Engineer: The target is a response regulator from Hyphomicrobiales, possibly a single domain of it. Its site combines helices and loops, with a tryptophan and several leucines beside an acidic stretch.

The target sequence is: MAVFVIEDDEAVRDALVILLSQFGHQVSGYPDAESFLTDVLPGEDDVVLIDLGLPGLPGNQLLRWLNALAAPPRVVVISGQSQSAILDAMRDFSAVPVLRKPLTVGSLSAVL

The starting design, an 88-residue minibinder, is: MKKEKFSKKEAQEIKDFEEKWGEKYKGKNIKRKISKKEAKELIKELRKKFPNNPKIGVFIDFLAENLPYFTIEEVIKMMKKYFKNLMQ

This is the structural model for those sequences.
Amino acid sequence: MAVFVIEDDEAVRDALVILLSQFGHQVSGYPDAESFLTDVLPGEDDVVLIDLGLPGLPGNQLLRWLNALAAPPRVVVISGQSQSAILDAMRDFSAVPVLRKPLTVGSLSAVL
Amino acid sequence: MKKEKFSKKEAQEIKDFEEKWGEKYKGKNIKRKISKKEAKELIKELRKKFPNNPKIGVFIDFLAENLPYFTIEEVIKMMKKYFKNLMQ
Repeated sequence: MAVFVIEDDEAVRDALVILLSQFGHQVSGYPDAESFLTDVLPGEDDVVLIDLGLPGLPGNQLLRWLNALAAPPRVVVISGQSQSAILDAMRDFSAVPVLRKPLTVGSLSAVL
Repeated sequence: MKKEKFSKKEAQEIKDFEEKWGEKYKGKNIKRKISKKEAKELIKELRKKFPNNPKIGVFIDFLAENLPYFTIEEVIKMMKKYFKNLMQ
């Protein structure tokens, strides 16, 4: 099992990579969806944490792609956006956990 | 259980397609966004070569929906990565 963090804010991305690695996971961070998509295709045992507010390819489009794979990974969405913006972006995704920033050890461990 | 496997012939045809498509851009500026015309041609070639492969259909649909976000280089790399995964 590997954990992939797609987050454009370097400080948040690095903090998540460090924290999730302390949980014992193999963790890789990516600043955008495009760098992730060109480097790796996750498997069904993997977890992908996606920030909705990505530059370039929006996070909900990355989520749509991952869900369309034959063996989709687990996805957790993270967001610092307003509740209404989250609802709009996630209207087509009913079973995906969403964590609001700022993230805590408790909220991250609960979804993993 | 076991994932669905491609035949050796299908795996080779997929490899040949990705290499041939990438070669048409050898020596060209691939860091620019792929044009609508270029993307439509790729989609047409994929459908012609692999008309009954639903896993390639997933890639086609993703590309068609998200054309403005990718450079030619990114399309080449995504296709290579995705096709390699299909053969595993």

How do they meet?

Analyst: All the structures and outcomes here are computed, and none is measured in a laboratory. The binder uses its third and fourth helices and the loop between them. These cover the target's hydrophobic Leu37, Leu57 and Trp65, and the fourth helix also runs along target Glu34, Thr38, Asp39 and Leu41.

Engineer: The first candidate combines F62R and K81M. Binder Phe62, in helix 3, rests against target Leu37, Leu57 and Trp65. Binder Lys81, in helix 4, touches target Asp39 and hydrogen-bonds to its backbone. What happens?

Analyst: The pair is predicted to destabilize the complex, and no reliable pose emerges. Placing a charged arginine among hydrophobic residues is a plausible cost, though the two effects can't be separated.

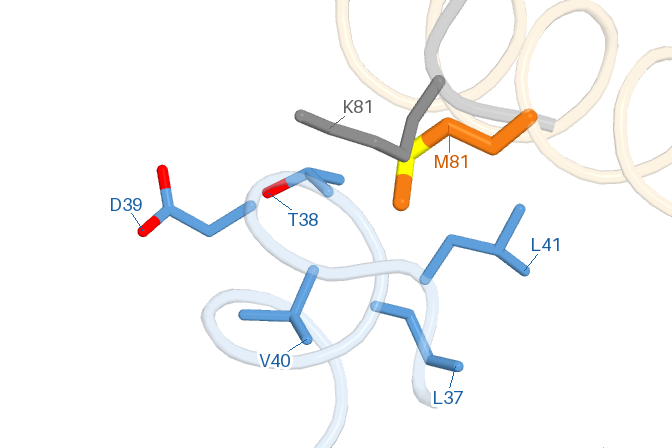
K81M near target Asp39 and Leu41, with the old side chain gray, the new one orange and target residues blue. Here and below, any dashes link polar atoms that lie close in one sampled model; only those that persist from model to model count as bonds in the text.

Engineer: What about Y69W with Y82S? Binder Tyr69, in helix 3, lies over target Gly56, Leu57 and Pro58, while binder Tyr82, in helix 4, meets target Trp65 and Leu69.

Analyst: That is a large predicted loss against the start, with the binder's placement uncertain. Serine may leave a hydrophobic patch uncovered, and tryptophan may fit the target loop poorly.

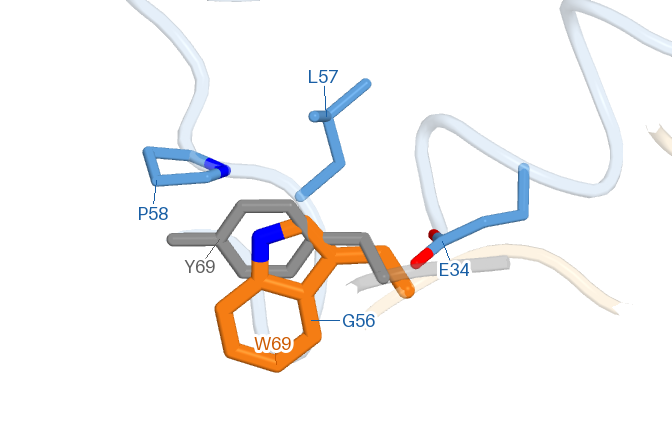
Y69W beside target Gly56, Leu57 and Pro58.

Engineer: Take Y69Q with F70Y. Besides that same Tyr69, this changes Phe70 in the binder's loop, which contacts target Glu34, Leu37 and Leu57.

Analyst: This candidate is much less likely to bind, by the model, and has no dependable pose. Both mutations add polarity near the target's leucines, so either could be responsible.

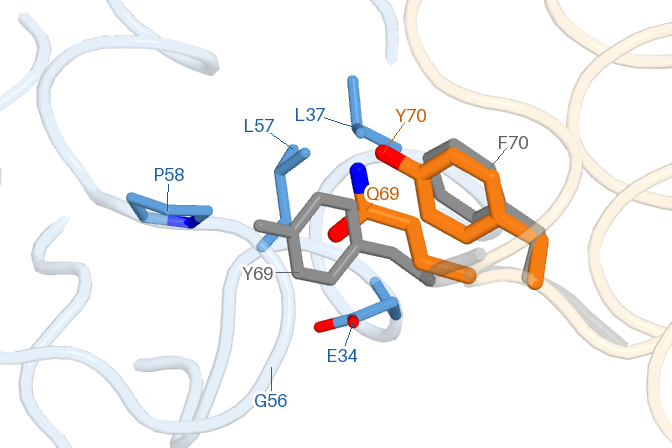
F70Y and Y69Q overlaid on the earlier design's pose, near target Leu37, Leu57 and Pro58.

Engineer: And E65D with Y69R? Binder Glu65, in helix 3, only grazes target Gln61 and Arg64, while Tyr69 covers the target loop around Leu57.

Analyst: The combination is computed to be strongly unfavorable. The new contacts are unresolved. Arginine's charge may suit that loop poorly, or aspartate, a poorer helix former than glutamate, may unsettle helix 3.

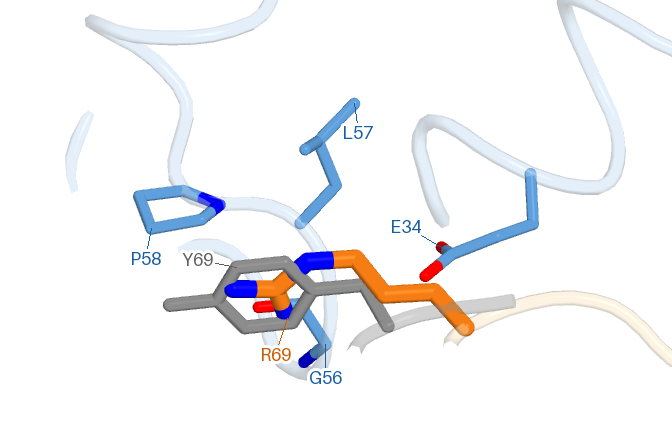
Y69R near target Glu34, Leu57 and Pro58.

Engineer: How does F70M fare alone, replacing the ring that touches target Glu34, Leu37 and Leu57?

Analyst: It is expected to give a weaker binder. No clear docking is predicted, but since methionine is also hydrophobic, the result suggests that the ring's flat, rigid shape matters.

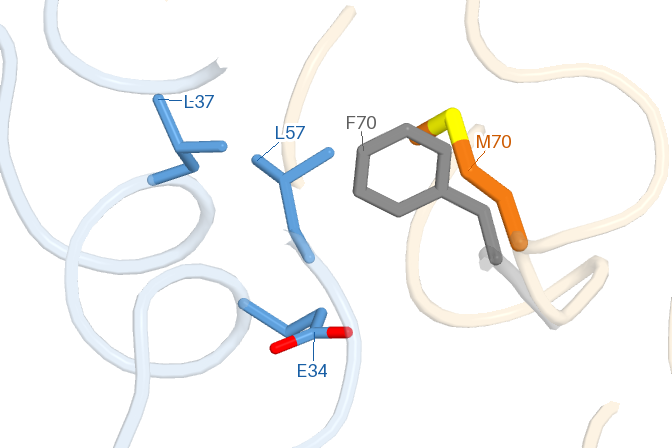
F70M superimposed on the earlier design's pose, with target Glu34, Leu37 and Leu57.

Engineer: Y82K replaces the binder tyrosine that sits against target Trp65 and Leu69. What follows?

Analyst: A large predicted loss follows, without a trustworthy pose. Lysine probably cannot replace the broad aromatic surface, and it brings a charge to nonpolar neighbors. This single mutation shows that the prediction is sensitive to position 82 itself.

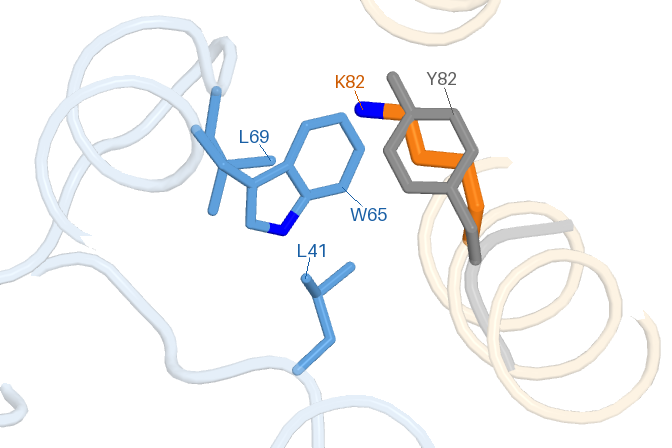
Y82K placed on the earlier design's pose, near target Leu41, Trp65 and Leu69.

Engineer: Consider Y69T with F70Y, changing the adjacent binder rings that both touch target Leu57.

Analyst: Together they are predicted to destabilize the complex greatly, and the geometry is uncertain. The added hydroxyl at 70 may be costly to bury, or threonine may disturb the end of the helix. Neither is isolated here.

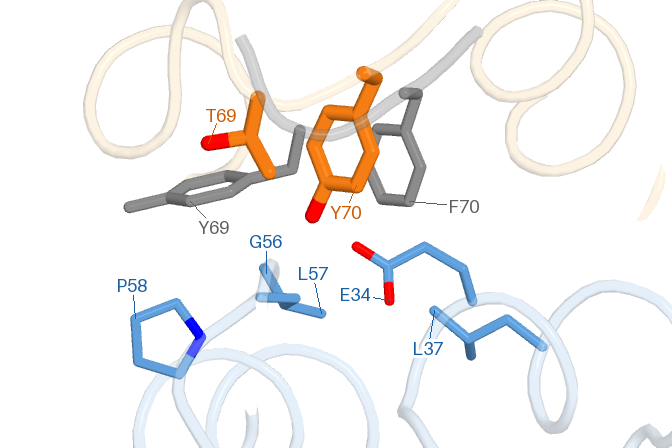
Y69T and F70Y beside target Glu34, Leu37, Leu57 and Pro58.

Engineer: K81E reverses the charge of the lysine that hydrogen-bonds to the backbone of target Asp39. How does it compare with the start?

Analyst: It is computed to be unfavorable. Binder Glu81 loses the Asp39 contact and only brushes target Leu41. Glutamate cannot donate that hydrogen bond, and the acidic stretch may repel it.

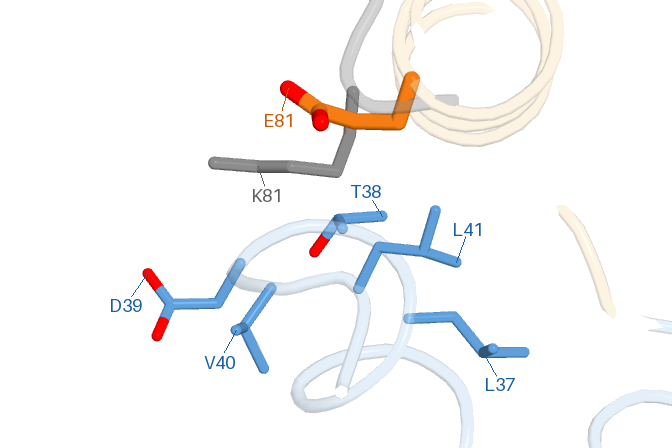
K81E near target Thr38, Asp39 and Leu41.

Engineer: What if K81W replaces that lysine beside target Asp39?

Analyst: By the model, this candidate is less likely to bind. Its contacts can't be assigned reliably, though tryptophan may be too bulky for the space.

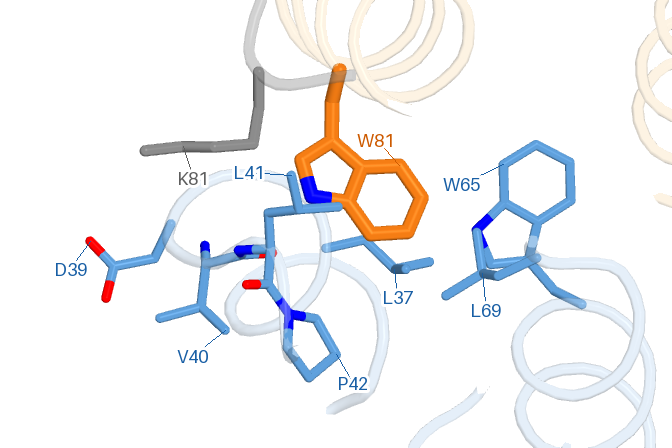
K81W with target Asp39, Leu41, Pro42 and Trp65.

Engineer: And if K81V replaces the same lysine beside target Asp39?

Analyst: That is a large predicted gain, making this the best design so far. Binder Val81 gives up the hydrogen bond but nestles against target Thr38, Asp39, Val40 and Leu41. A compact, branched side chain seems to fit this stretch closely, with no charge to bury and little flexibility to lose. K81V is carried forward.

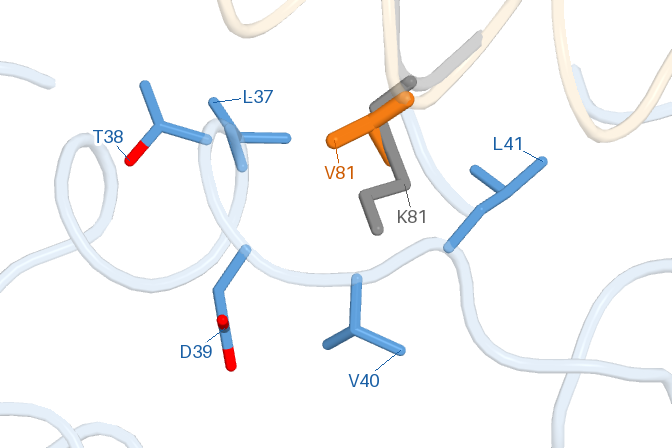
K81V beside target Thr38, Asp39, Val40 and Leu41.

Engineer: With Val81 in place, what does F70L do where the binder's ring meets target Glu34, Leu37 and Leu57?

Analyst: The result is expected to be a weaker binder. Its Leu70 loses target Leu37 and makes only glancing contact with Glu34 and Leu57. Leucine apparently lacks the ring's reach.

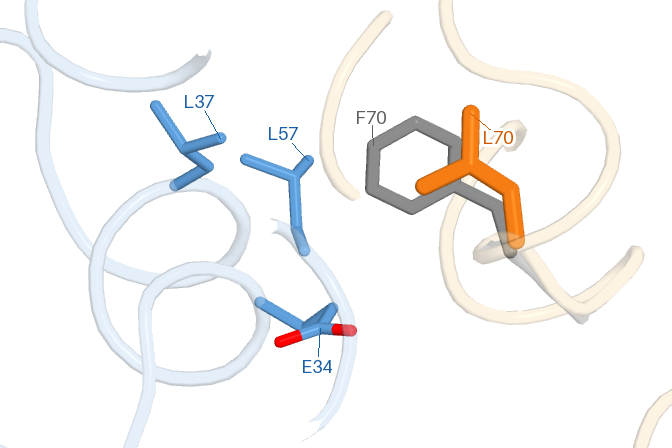
F70L near target Glu34, Leu37 and Leu57.

Engineer: F70K puts a positive charge in place of that ring, next to target Glu34 and the two leucines. What is the effect?

Analyst: It is computed to be highly unfavorable, with no settled pose. Any attraction to target Glu34 presumably fails to repay the lost hydrophobic packing.

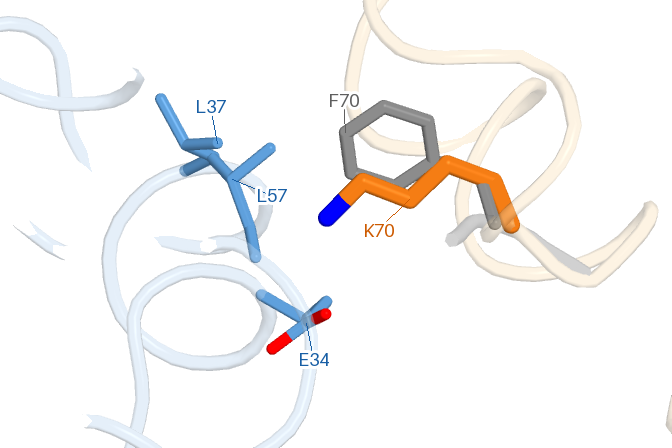
F70K overlaid on the earlier design's pose, beside target Glu34, Leu37 and Leu57.

Engineer: K55Q and L67Y are both in helix 3. Binder Lys55 scarcely reaches target Ala70, and binder Leu67 has no consistent target contact. How does the pair do?

Analyst: It is predicted to stabilize the complex, so both mutations join the best design so far. Binder Gln55 rests on target Ala70, and binder Asn66 gains a hydrogen bond to target Gln61. Tyr67 makes no lasting contact, but might adjust how its helix sits. The credit can't be divided between them.

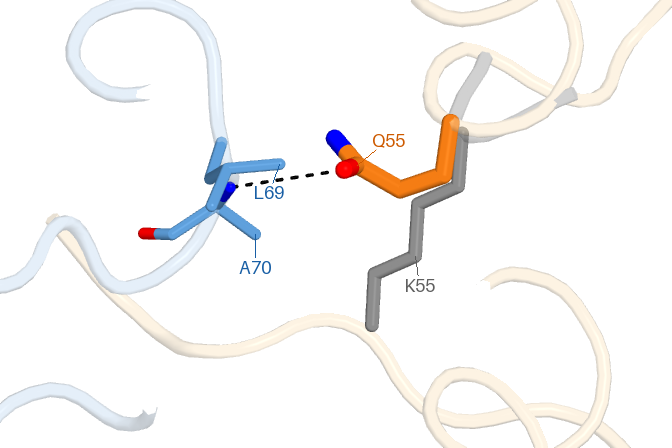
K55Q beside target Leu69 and Ala70.

Engineer: What about V81F, where the valine touches the target from Thr38 through Leu41?

Analyst: This candidate is expected to be a much weaker binder. Its Phe81 keeps only target Asp39, and binder Met78 loses target Thr38. The ring probably props helix 4 away, consistent with the tryptophan result.

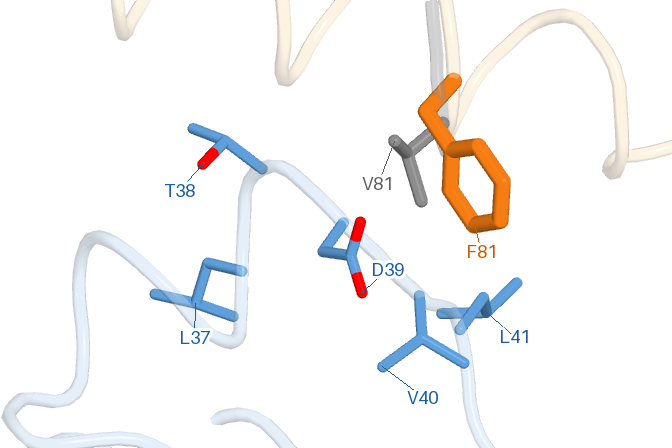
V81F near target Thr38, Asp39, Val40 and Leu41.

Engineer: Now take F62Y with E74P. Binder Phe62 contacts target Leu37, Leu57 and Trp65, and binder Glu74, in helix 4, contacts target Glu34 and Thr38.

Analyst: The predicted loss is large. Binder Tyr62 leaves both leucines, lying against target Gln61, Arg64 and Trp65 and hydrogen-bonding to the Gln61 backbone. Binder Pro74 keeps the old partners, but contacts shift along helix 4, with Met78, Val81 and Tyr82 losing target Thr38, Asp39 and Leu41, respectively. The hydroxyl may draw the ring off the hydrophobic patch, and proline may distort the helix.

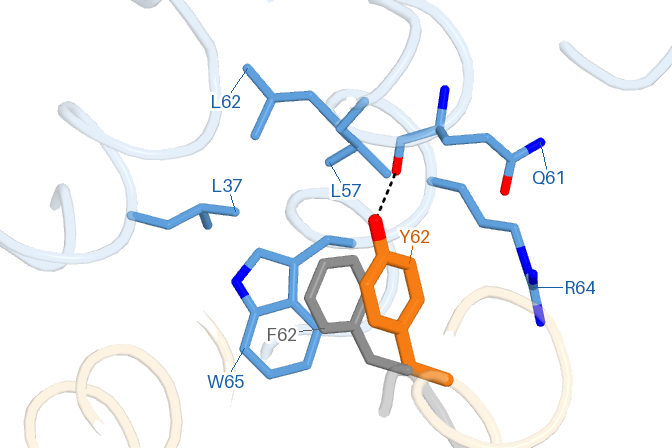
F62Y among target Leu37, Leu57, Gln61 and Trp65.

Engineer: How about N53S with F59W? Asn53 is in a binder loop with no regular target contact, and Phe59, in helix 3, leans on target Trp65.

Analyst: The pair is computed to be favorable, and both are carried forward. Binder Ser53 stays off the target, while Trp59 still meets target Trp65. Binder Met1 gains contact with target Ala70, and the hydrogen bond from binder Asn66 disappears. The larger ring may pack better, but the contacts don't settle the cause, and serine may contribute.

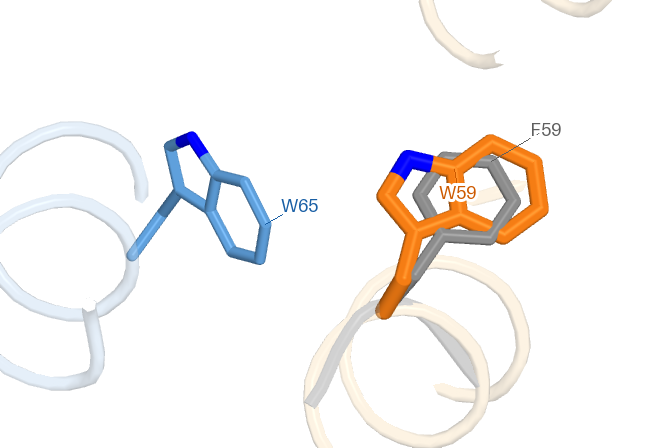
F59W beside target Trp65.

Engineer: Another candidate pairs V58I with V81K. In the best design so far, Val58 in helix 3 touches target Trp65 and Ala68, and Val81 now touches target Val40 and Leu41.

Analyst: It is less likely to bind, by the model. Both positions keep their partners, and Lys81 regains its hydrogen bond to the backbone of target Asp39. However, binder Met1 and Gln55 lose target Ala70, and binder Phe62 loses target Leu37. Either larger side chain could be shifting the binder.

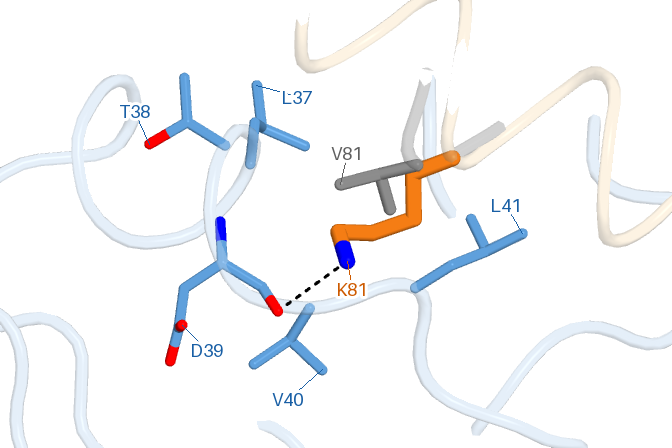
V81K near target Asp39, Val40 and Leu41.

Engineer: And V58N with Y69A? Binder Val58 sits on target Trp65 and Ala68, and binder Tyr69 on target Gly56, Leu57 and Pro58.

Analyst: Predicted binding is about unchanged, so neither is kept. Binder Asn58 trades its packing for a hydrogen bond to the backbone of target Ala68, and binder Ala69 retains only target Leu57. Binder Glu65 loses a hydrogen bond to target Gln61, and binder Phe70 loses target Leu37. The new bond may offset these losses, or they may matter little. Either way, the ring at 69 appears dispensable in this setting.

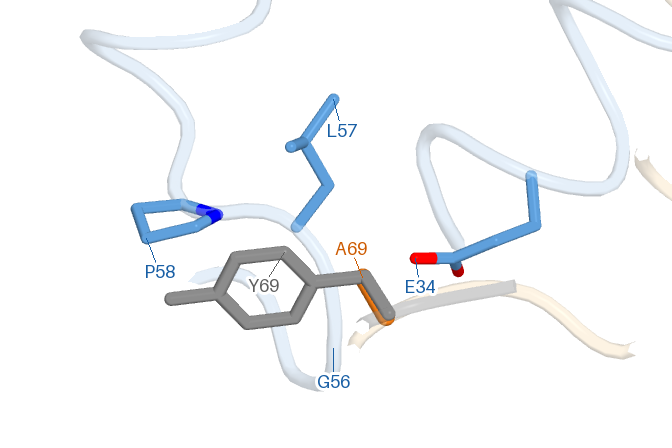
Y69A beside target Gly56, Leu57 and Pro58.

Engineer: Which design ranks highest overall?

Analyst: The one carrying N53S, K55Q, F59W, L67Y and K81V. It is expected to be a much stronger binder than the start, and its interface is modelled with confidence.

Its sequence is: MKKEKFSKKEAQEIKDFEEKWGEKYKGKNIKRKISKKEAKELIKELRKKFPNSPQIGVWIDFLAENYPYFTIEEVIKMMKVYFKNLMQ

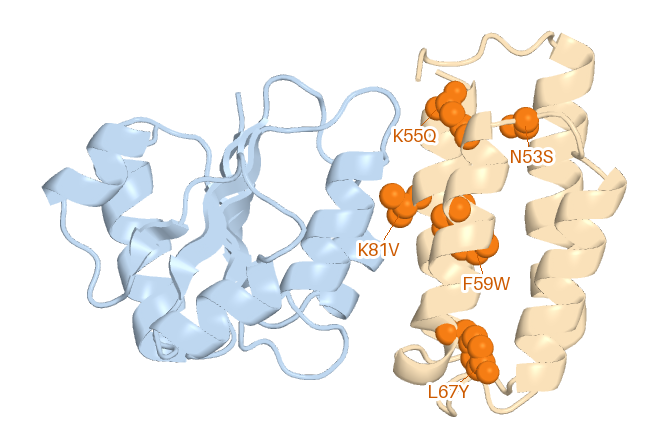
The whole final complex, with the target pale blue, the binder pale orange and side chains that differ from the start as orange spheres.

Engineer: So what does this target want from a binder?

Analyst: The predictions favor aromatic cover of its hydrophobic surface: binder Phe62 and Phe70 over target Leu37 and Leu57, and binder Trp59, Phe62 and Tyr82 around target Trp65. Single mutations support Phe70 and Tyr82, whereas the evidence for Trp59 and Phe62 comes from pairs. At binder position 81 they favor a small, branched hydrophobic residue, valine, against target Val40 and Leu41. Binder Gln55 near target Ala70 belongs to a favorable pair, and positions 58 and 69 show some tolerance.

They disfavor lysine at binder positions 70 and 82, nonaromatic substitutes at 70, and bulky rings or charges at 81. More tentatively, they argue against added polarity at 62 and proline at 74. On this surface, the predictions tend to reward close hydrophobic fit over an extra hydrogen bond.